# A nanobody against an actinomycete HIT domain protein

The nanobody covers a surface made mostly of loops on a HIT domain-containing protein from Actinomycetes. This surface includes a stretch rich in proline and small polar residues, a patch of aromatic and aliphatic side chains, and scattered charges. All structures and effects described here are computed, and none is confirmed by experiment.

Target sequence: MATEPSDYVKHLPIGEQIPFDADGIPGWEIFPFEGDLRVKKLEPPVLPEPARNGAPGGTPCQPCSWQDSDYIWTDEHWRLRTFPEASIPALVMLEPREHCDLADLPAERAAELGALFQRVERAILTLGGIARVHVARYGDGGDHLHWWFSARPEGMLQMRGSCLLIWEDVLPKVEAERWAATNRTIAAAMAADGGSAHV

Starting nanobody: QVQLVESGGGLVRPGGSLRLSCAASGSSISRYDLGWYRQAPGKQRELVARISVFGNTDYADSVKGRFTISRDNAKNAVYLQMNSLKPEDTAVYYCNAERDLPVYLRYWGQGTQVTVSS

Modelled complex:
Amino acid sequence: MATEPSDYVKHLPIGEQIPFDADGIPGWEIFPFEGDLRVKKLEPPVLPEPARNGAPGGTPCQPCSWQDSDYIWTDEHWRLRTFPEASIPALVMLEPREHCDLADLPAERAAELGALFQRVERAILTLGGIARVHVARYGDGGDHLHWWFSARPEGMLQMRGSCLLIWEDVLPKVEAERWAATNRTIAAAMAADGGSAHV
Amino acid sequence: QVQLVESGGGLVRPGGSLRLSCAASGSSISRYDLGWYRQAPGKQRELVARISVFGNTDYADSVKGRFTISRDNAKNAVYLQMNSLKPEDTAVYYCNAERDLPVYLRYWGQGTQVTVSS
Repeated sequence: MATEPSDYVKHLPIGEQIPFDADGIPGWEIFPFEGDLRVKKLEPPVLPEPARNGAPGGTPCQPCSWQDSDYIWTDEHWRLRTFPEASIPALVMLEPREHCDLADLPAERAAELGALFQRVERAILTLGGIARVHVARYGDGGDHLHWWFSARPEGMLQMRGSCLLIWEDVLPKVEAERWAATNRTIAAAMAADGGSAHV
Repeated sequence: QVQLVESGGGLVRPGGSLRLSCAASGSSISRYDLGWYRQAPGKQRELVARISVFGNTDYADSVKGRFTISRDNAKNAVYLQMNSLKPEDTAVYYCNAERDLPVYLRYWGQGTQVTVSS
């Protein structure tokens, strides 16, 4: 059922012109766009929000319908997948096998996360030429818990911070054979410590 | 940003076939999972078929063996081949596109009517 906007949302400048701040991120080297930028006007809140994939009232959970062969690596409780293409050296998504969100993650699975994040990062670092692996959980569209692991190439200071995935959206895609080889390398590195590679 | 337009619906007799097409515009579908849903009068919208970015398919039990979903990323289109049609397949069929990078997006077409009747 729709609810009233929060007090925070009620004080937002909905529909108003927001001044451009040249000292903010859009003026920094890490931001991939230039020119006569304007801040978009905020649209009114959408309440109730559309149901996420896998939530009641949403489309059926996509990860729950996939097989282990759709992932680059799996074990008893965890799966790691990639995308058919990307513009950065590596981009993978870690998911628990069980359908849950972060607040509902069973204690046993939650206890495994620290070591598992280290495993995924080390697997990506075996590619060489990687300066940093960014890890993010958003959850805005999918109810099945997942974390993004995004690799920043060594030397590309311009890709630091929150703009890495914006650069991914605008740069040329990694060549398909290299992308496939990248994902086989990551999967093999994961499998060296357990589970099964599928690529 | 993605607009989806279905075509190929119509009236067909039981046992007949139809091929639905969904033309996408505004963005490439290569990063989207694609699907077909249907809604009969008085019923909730239900999944018929979906095809992942990797080409893996998932079908409702009621259509397995009769319907085939396919995608053509070069033509920016998704298709549903419907064979051995039954009166129970009568519904408005909707094209769906969903992606989760960089942010979750979901789009629907306006629908095309399929009627299976004598």

Numbering is sequential along each chain and follows no antibody scheme. At the start, the binder's CDR2 lies against the target's P60–D70 stretch and T82–P84 loop. CDR3 reaches the target's R81, L91 and W148, as well as A51, N53, T59 and G141. Framework residues cover the target's T59 and P60, and R31 in CDR1 pairs with the target's E168.

## 1. Y104I

Once Y104I is made, the binder is predicted to grip the target far more loosely than the starting design does. The CDR3 tyrosine rests against the target's N53 and G141, whereas with isoleucine the complex cannot be modelled reliably. A flat ring probably suits the exposed backbone around a glycine better than a short, branched chain does. Tyrosine stays.

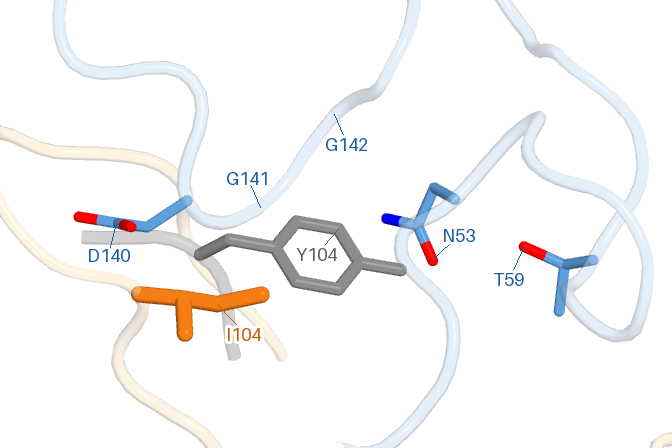
Y104I near the target's N53 and G141, with the old side chain gray, the new one orange and target residues blue. Each close-up shows one of several predicted models, with close polar atoms joined by dashes; some don't hold up in repeat predictions, and the text doesn't count them.

## 2. F54W

Computed binding places F54W above the starting design, making this the best design so far. Both rings at this CDR2 position lie against the target's T82, F83 and P84. Since the partners are unchanged, the gain may come from the larger indole covering them more fully.

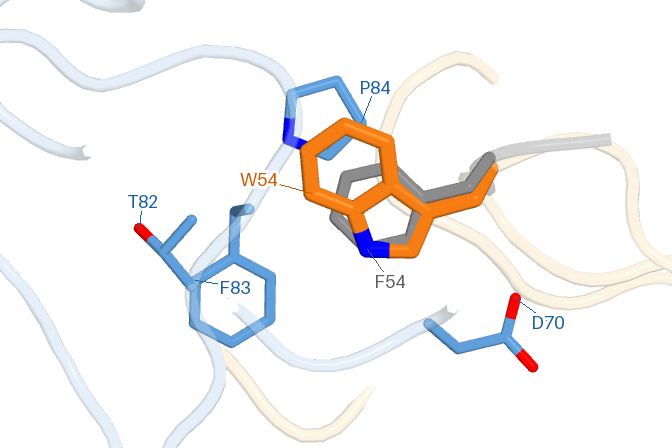
F54W beside the target's T82, F83 and P84.

## 3. N56Y/E98Q

Given N56Y/E98Q, the model expects diminished binding. In CDR2, tyrosine still touches the target's D70 but lacks the asparagine's hydrogen bond to it. In CDR3, glutamine hydrogen-bonds to the target's T59, as glutamate does, and also to Q62, while the binder's L101 loses the target's F83. Either substitution could be responsible, and neither is kept.

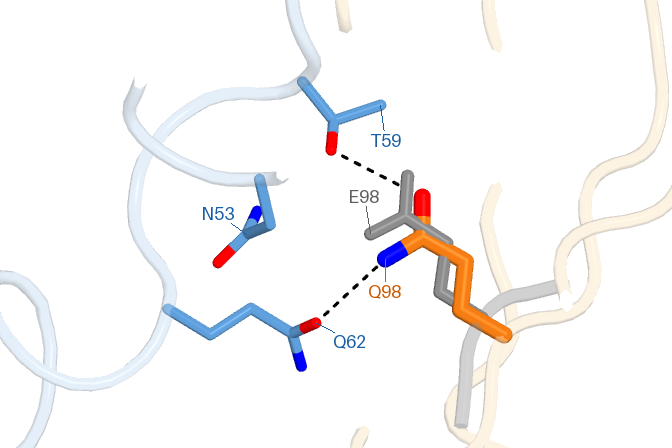
E98Q with the target's N53, T59 and Q62.

## 4. R50L/D100G

Should R50L/D100G be made, predicted recognition of the target deteriorates sharply. The CDR2 arginine lies along the target's P60 and Q62 and hydrogen-bonds to the backbone of P60 and C61. Leucine has no side-chain donors and makes no lasting contact. In CDR3, the aspartate by now hydrogen-bonds to the target's H146 and leans on W148, which glycine only grazes. The binder's D33 also loses its bond to the target's Q62. The damage cannot be apportioned, and the pair is dropped.

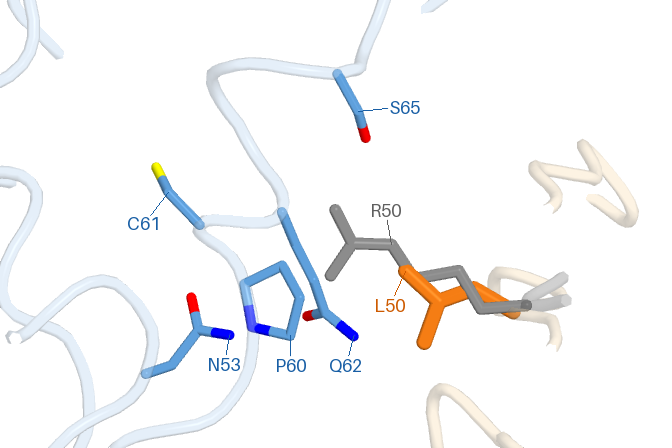
R50L beside the target's P60, C61 and Q62.

## 5. W54Q

With W54Q, the modelled grip is looser than that of the best design so far. Glutamine finds a hydrogen bond to the backbone of the target's T82 but gives up the ring's contact across T82, F83 and P84. This loop appears to reward broad nonpolar coverage more than a polar bond, so tryptophan remains.

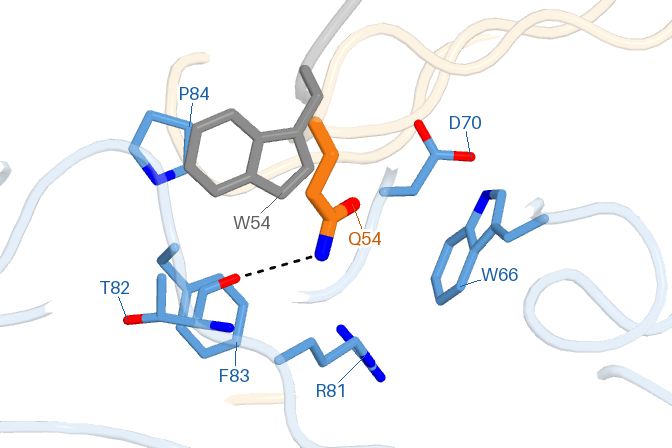
W54Q against the target's T82, F83 and P84.

## 6. L101M

The prediction puts L101M about level with the best design so far. Methionine occupies the same hydrophobic site as this CDR3 leucine, against the target's F83, L91 and W148, and extends to E168. The extra reach brings no evident benefit, and leucine is retained.

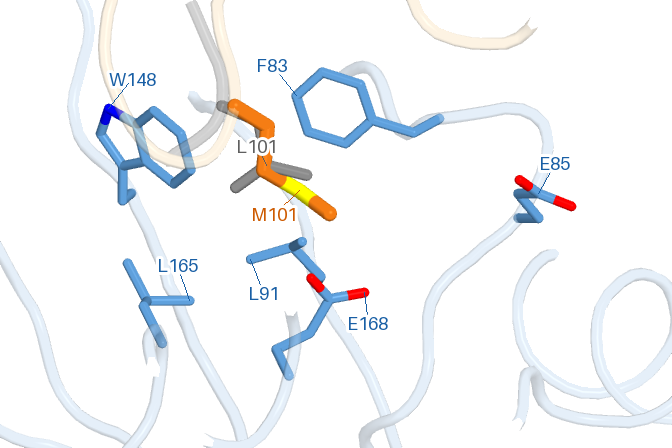
L101M among the target's F83, L91, W148 and E168.

## 7. W54F/R106E

For W54F/R106E, the expected binding is weaker. Phenylalanine holds the target's F83 and P84 but loses T82. In CDR3, the arginine's hydrogen bond to the backbone of the target's A51 disappears, and glutamate merely brushes T59. Step 2 already shows a preference for tryptophan, so the charge reversal's own share is unclear. Both are discarded.

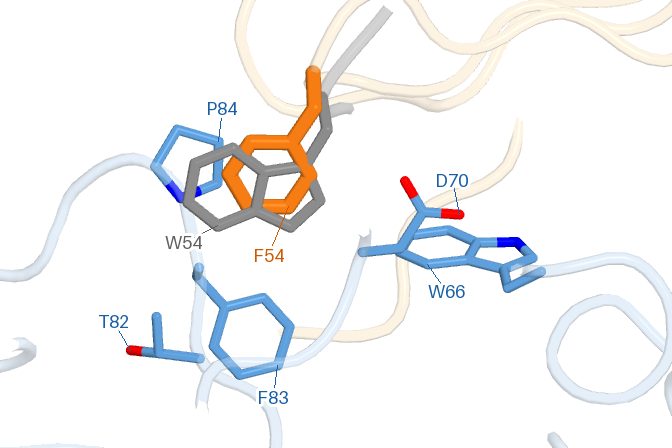
W54F next to the target's T82, F83 and P84.

## 8. Y104Q

Should Y104Q be made, computed recognition declines. Glutamine keeps contact with the target's G141 and adds D140, and the binder's R99 gains a salt bridge to the target's D169. However, the binder's N56, L101 and W108 stop resting against the target's D70, L91 and T59, respectively. Such scattered changes suggest that the tyrosine helps seat the whole nanobody, and it stays.

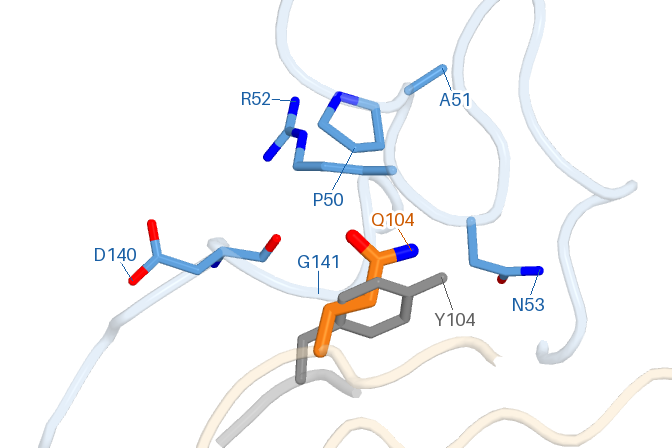
Y104Q near the target's D140 and G141.

## 9. D100E

Once D100E is made, the binder is expected to hold the target more tightly, and this becomes the best design so far. The aspartate's contacts with the target's H146 and W148 give way to a salt bridge with R81 and contact with F83. Aspartate also pairs with R81 in the starting model, but an extra methylene probably makes that reach easier. The gain comes despite looser contact between the binder's N56 and the target's D70.

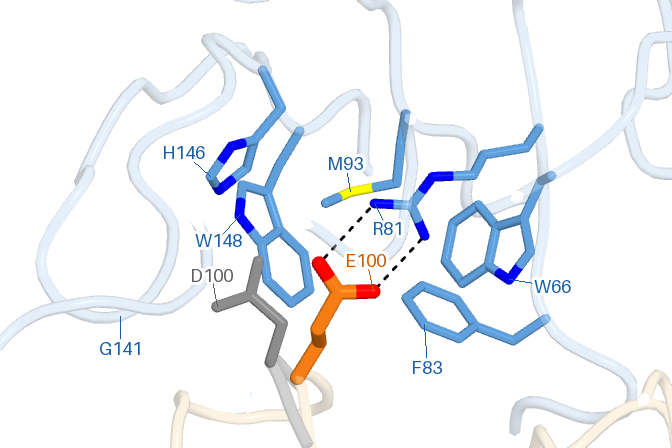
D100E among the target's R81, F83, H146 and W148.

## 10. D33S/N56T

Modelling places D33S/N56T above the best design so far, and both are carried forward. In CDR1, serine keeps the hydrogen bond to the target's Q62 with less bulk and no charge. Threonine keeps the bond to the target's D70 and also nestles against it, while the binder's D58 settles onto the target's S65. Small hydroxyl side chains seem to suit these polar partners, though neither substitution can be credited alone.

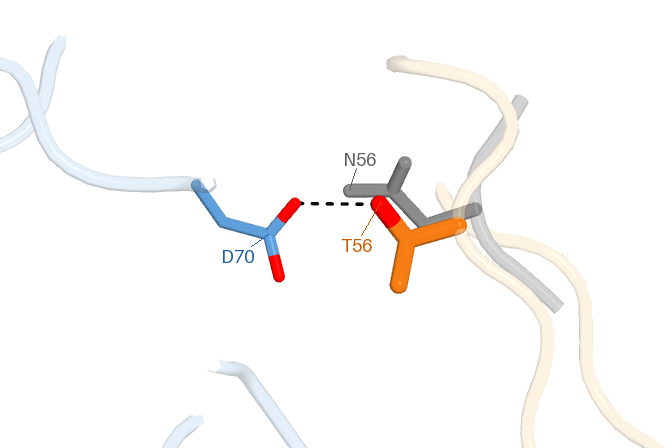
N56T beside the target's D70.

## 11. S52A

Given S52A, the model expects essentially unaltered binding. Serine and alanine at this CDR2 position both only skim the target's W66, so the hydroxyl appears to add little. Nearby, the binder's W54 trades contact with the target's P84 for contact and a hydrogen bond with D70. Serine is kept.

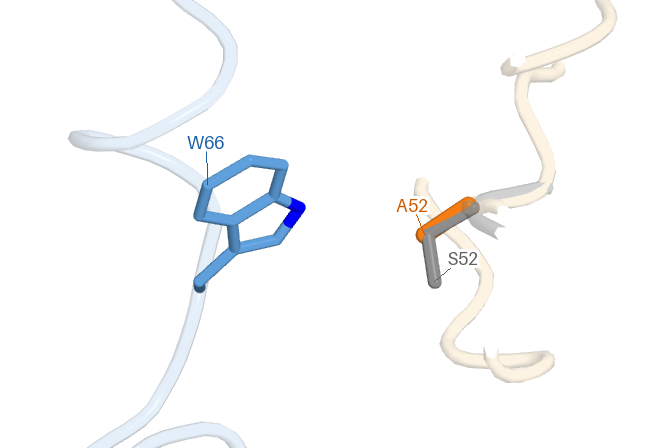
S52A near the target's W66.

## 12. N96I

With N96I, predicted recognition deteriorates. Neither side chain does more than graze the target's T59, so direct contacts do not explain the result. The binder's Y37 and W108 lose the target's P60 and T59, respectively, hinting that a branched residue at the base of CDR3 disturbs the neighbouring framework. Asparagine stays.

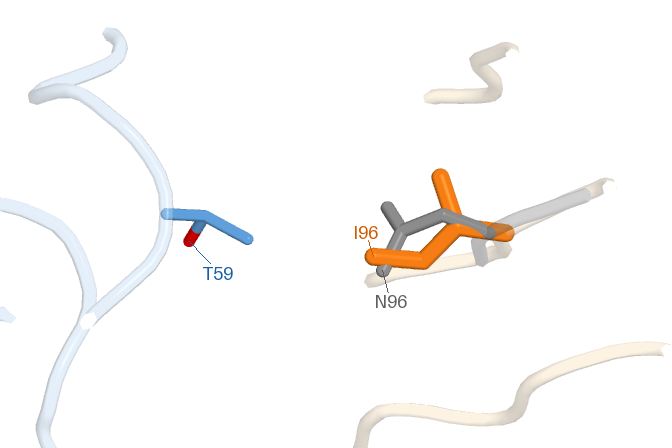
N96I near the target's T59.

## 13. L101G

Once L101G is made, the computed grip loosens. Glycine vacates the site between the target's F83, L91 and W148, leaving only a faint touch on W148. New contacts, from the binder's E100 to the target's M93 and H146 and from its W54 to the target's D70, do not compensate. Since methionine is tolerated, the site seems to need nonpolar bulk more than one exact shape. Leucine remains.

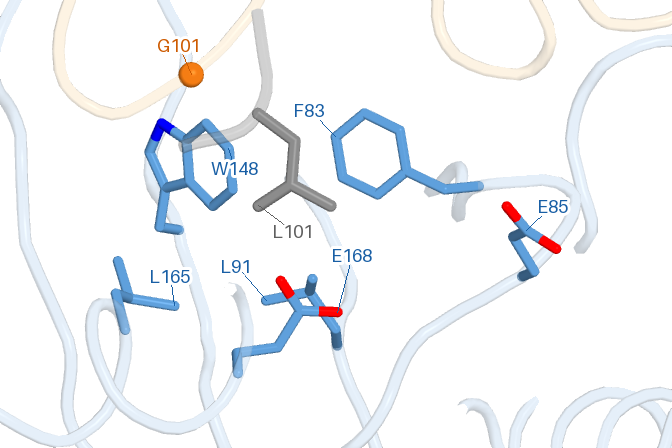
L101G among the target's F83, L91 and W148.

## 14. R106D

The prediction places R106D below the best design so far, so it is dropped. Arginine hydrogen-bonds to the target's T59 and the backbone of A51, whereas aspartate makes no persistent contact. It is probably too short, and a carboxylate cannot donate to a backbone carbonyl.

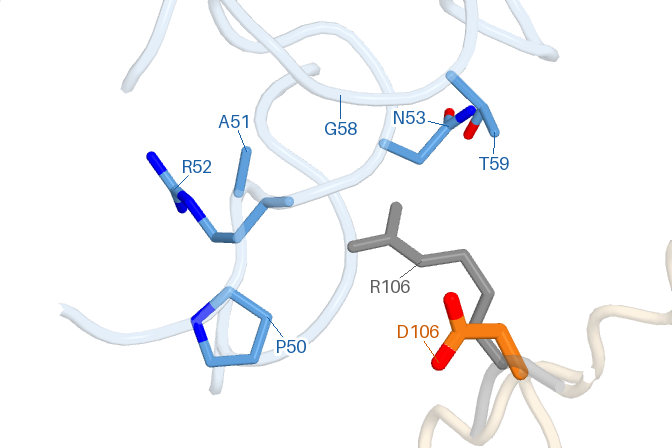
R106D facing the target's A51 and T59.

## 15. R106T

Given R106T, expected binding is diminished. Threonine loses the bonds to the target's A51 and T59, and added contact between the binder's W54 and the target's D70 does not make up for them. Because a neutral residue also falls short, the likely issue is the loss of arginine's reach and donors, beyond any cost of negative charge. Arginine is kept.

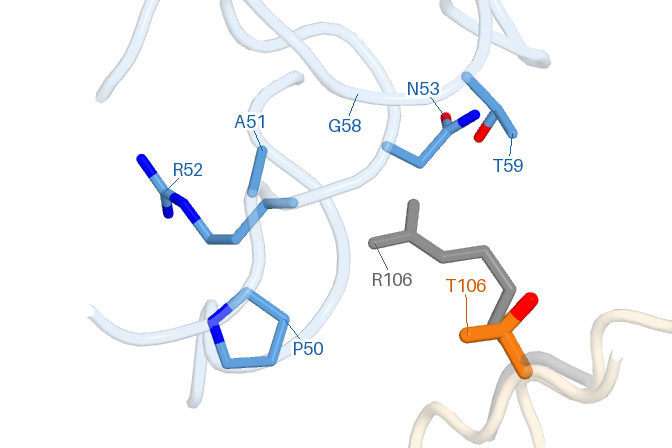
R106T facing the target's A51 and T59.

## 16. D58F/E98D

Should D58F/E98D be made, modelled recognition deteriorates greatly. Phenylalanine in CDR2 touches the target's S65 as aspartate does. At position 98, the glutamate's hydrogen bonds to the target's T59 and Q62 vanish, and the binder's Y37 and R50 both release the target's P60. The shorter acid plausibly cannot span the gap, but the new ring may contribute to the loss too. Neither is kept.

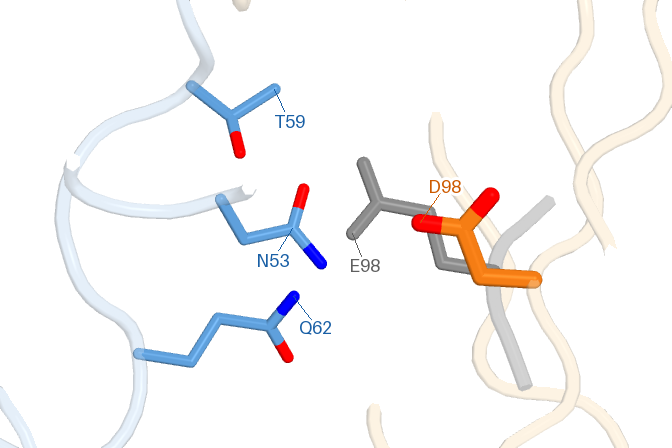
E98D with the target's N53, T59 and Q62.

## The resulting design

The best design overall carries D33S/F54W/N56T/D100E. It is predicted to bind far better than the start, with a confidently modelled interface.

Final nanobody: QVQLVESGGGLVRPGGSLRLSCAASGSSISRYSLGWYRQAPGKQRELVARISVWGTTDYADSVKGRFTISRDNAKNAVYLQMNSLKPEDTAVYYCNAERELPVYLRYWGQGTQVTVSS

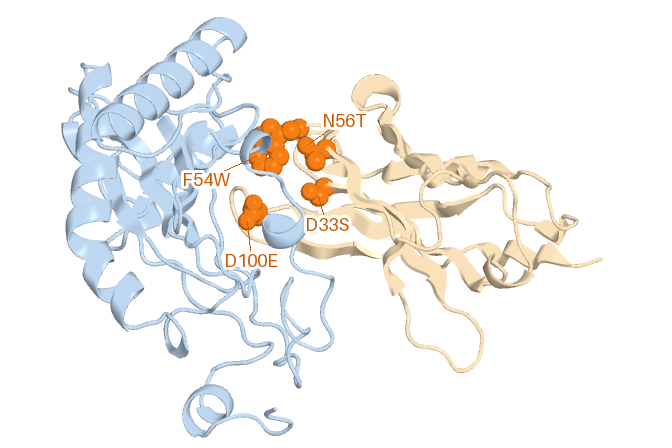
The whole final complex, with the target pale blue, the binder pale orange and side chains that differ from the start as orange spheres.

## What this target wants

The predictions favor aromatic side chains at two binder positions: tryptophan at 54, which ends up against the target's W66 and P84, and tyrosine at 104, over the target's N53 and G141. Position 101 prefers leucine or methionine for the target's F83, L91 and W148.

Long polar side chains supply the other main anchors, with binder E100 reaching the target's R81 and binder R106 reaching its A51 and T59. The binder's R50 and E98, which bond to the target's T59–Q62 stretch, also look worth preserving, although they are changed only in pairs. Serine at 33 and threonine at 56 are favored together, facing the target's Q62 and D70, while position 52 accepts serine or alanine.

The predictions argue against replacing those rings with glutamine, emptying position 101, shortening position 106, or placing isoleucine at 96 or 104. A new hydrogen bond or salt bridge is not expected to help when it comes at the cost of close contact elsewhere.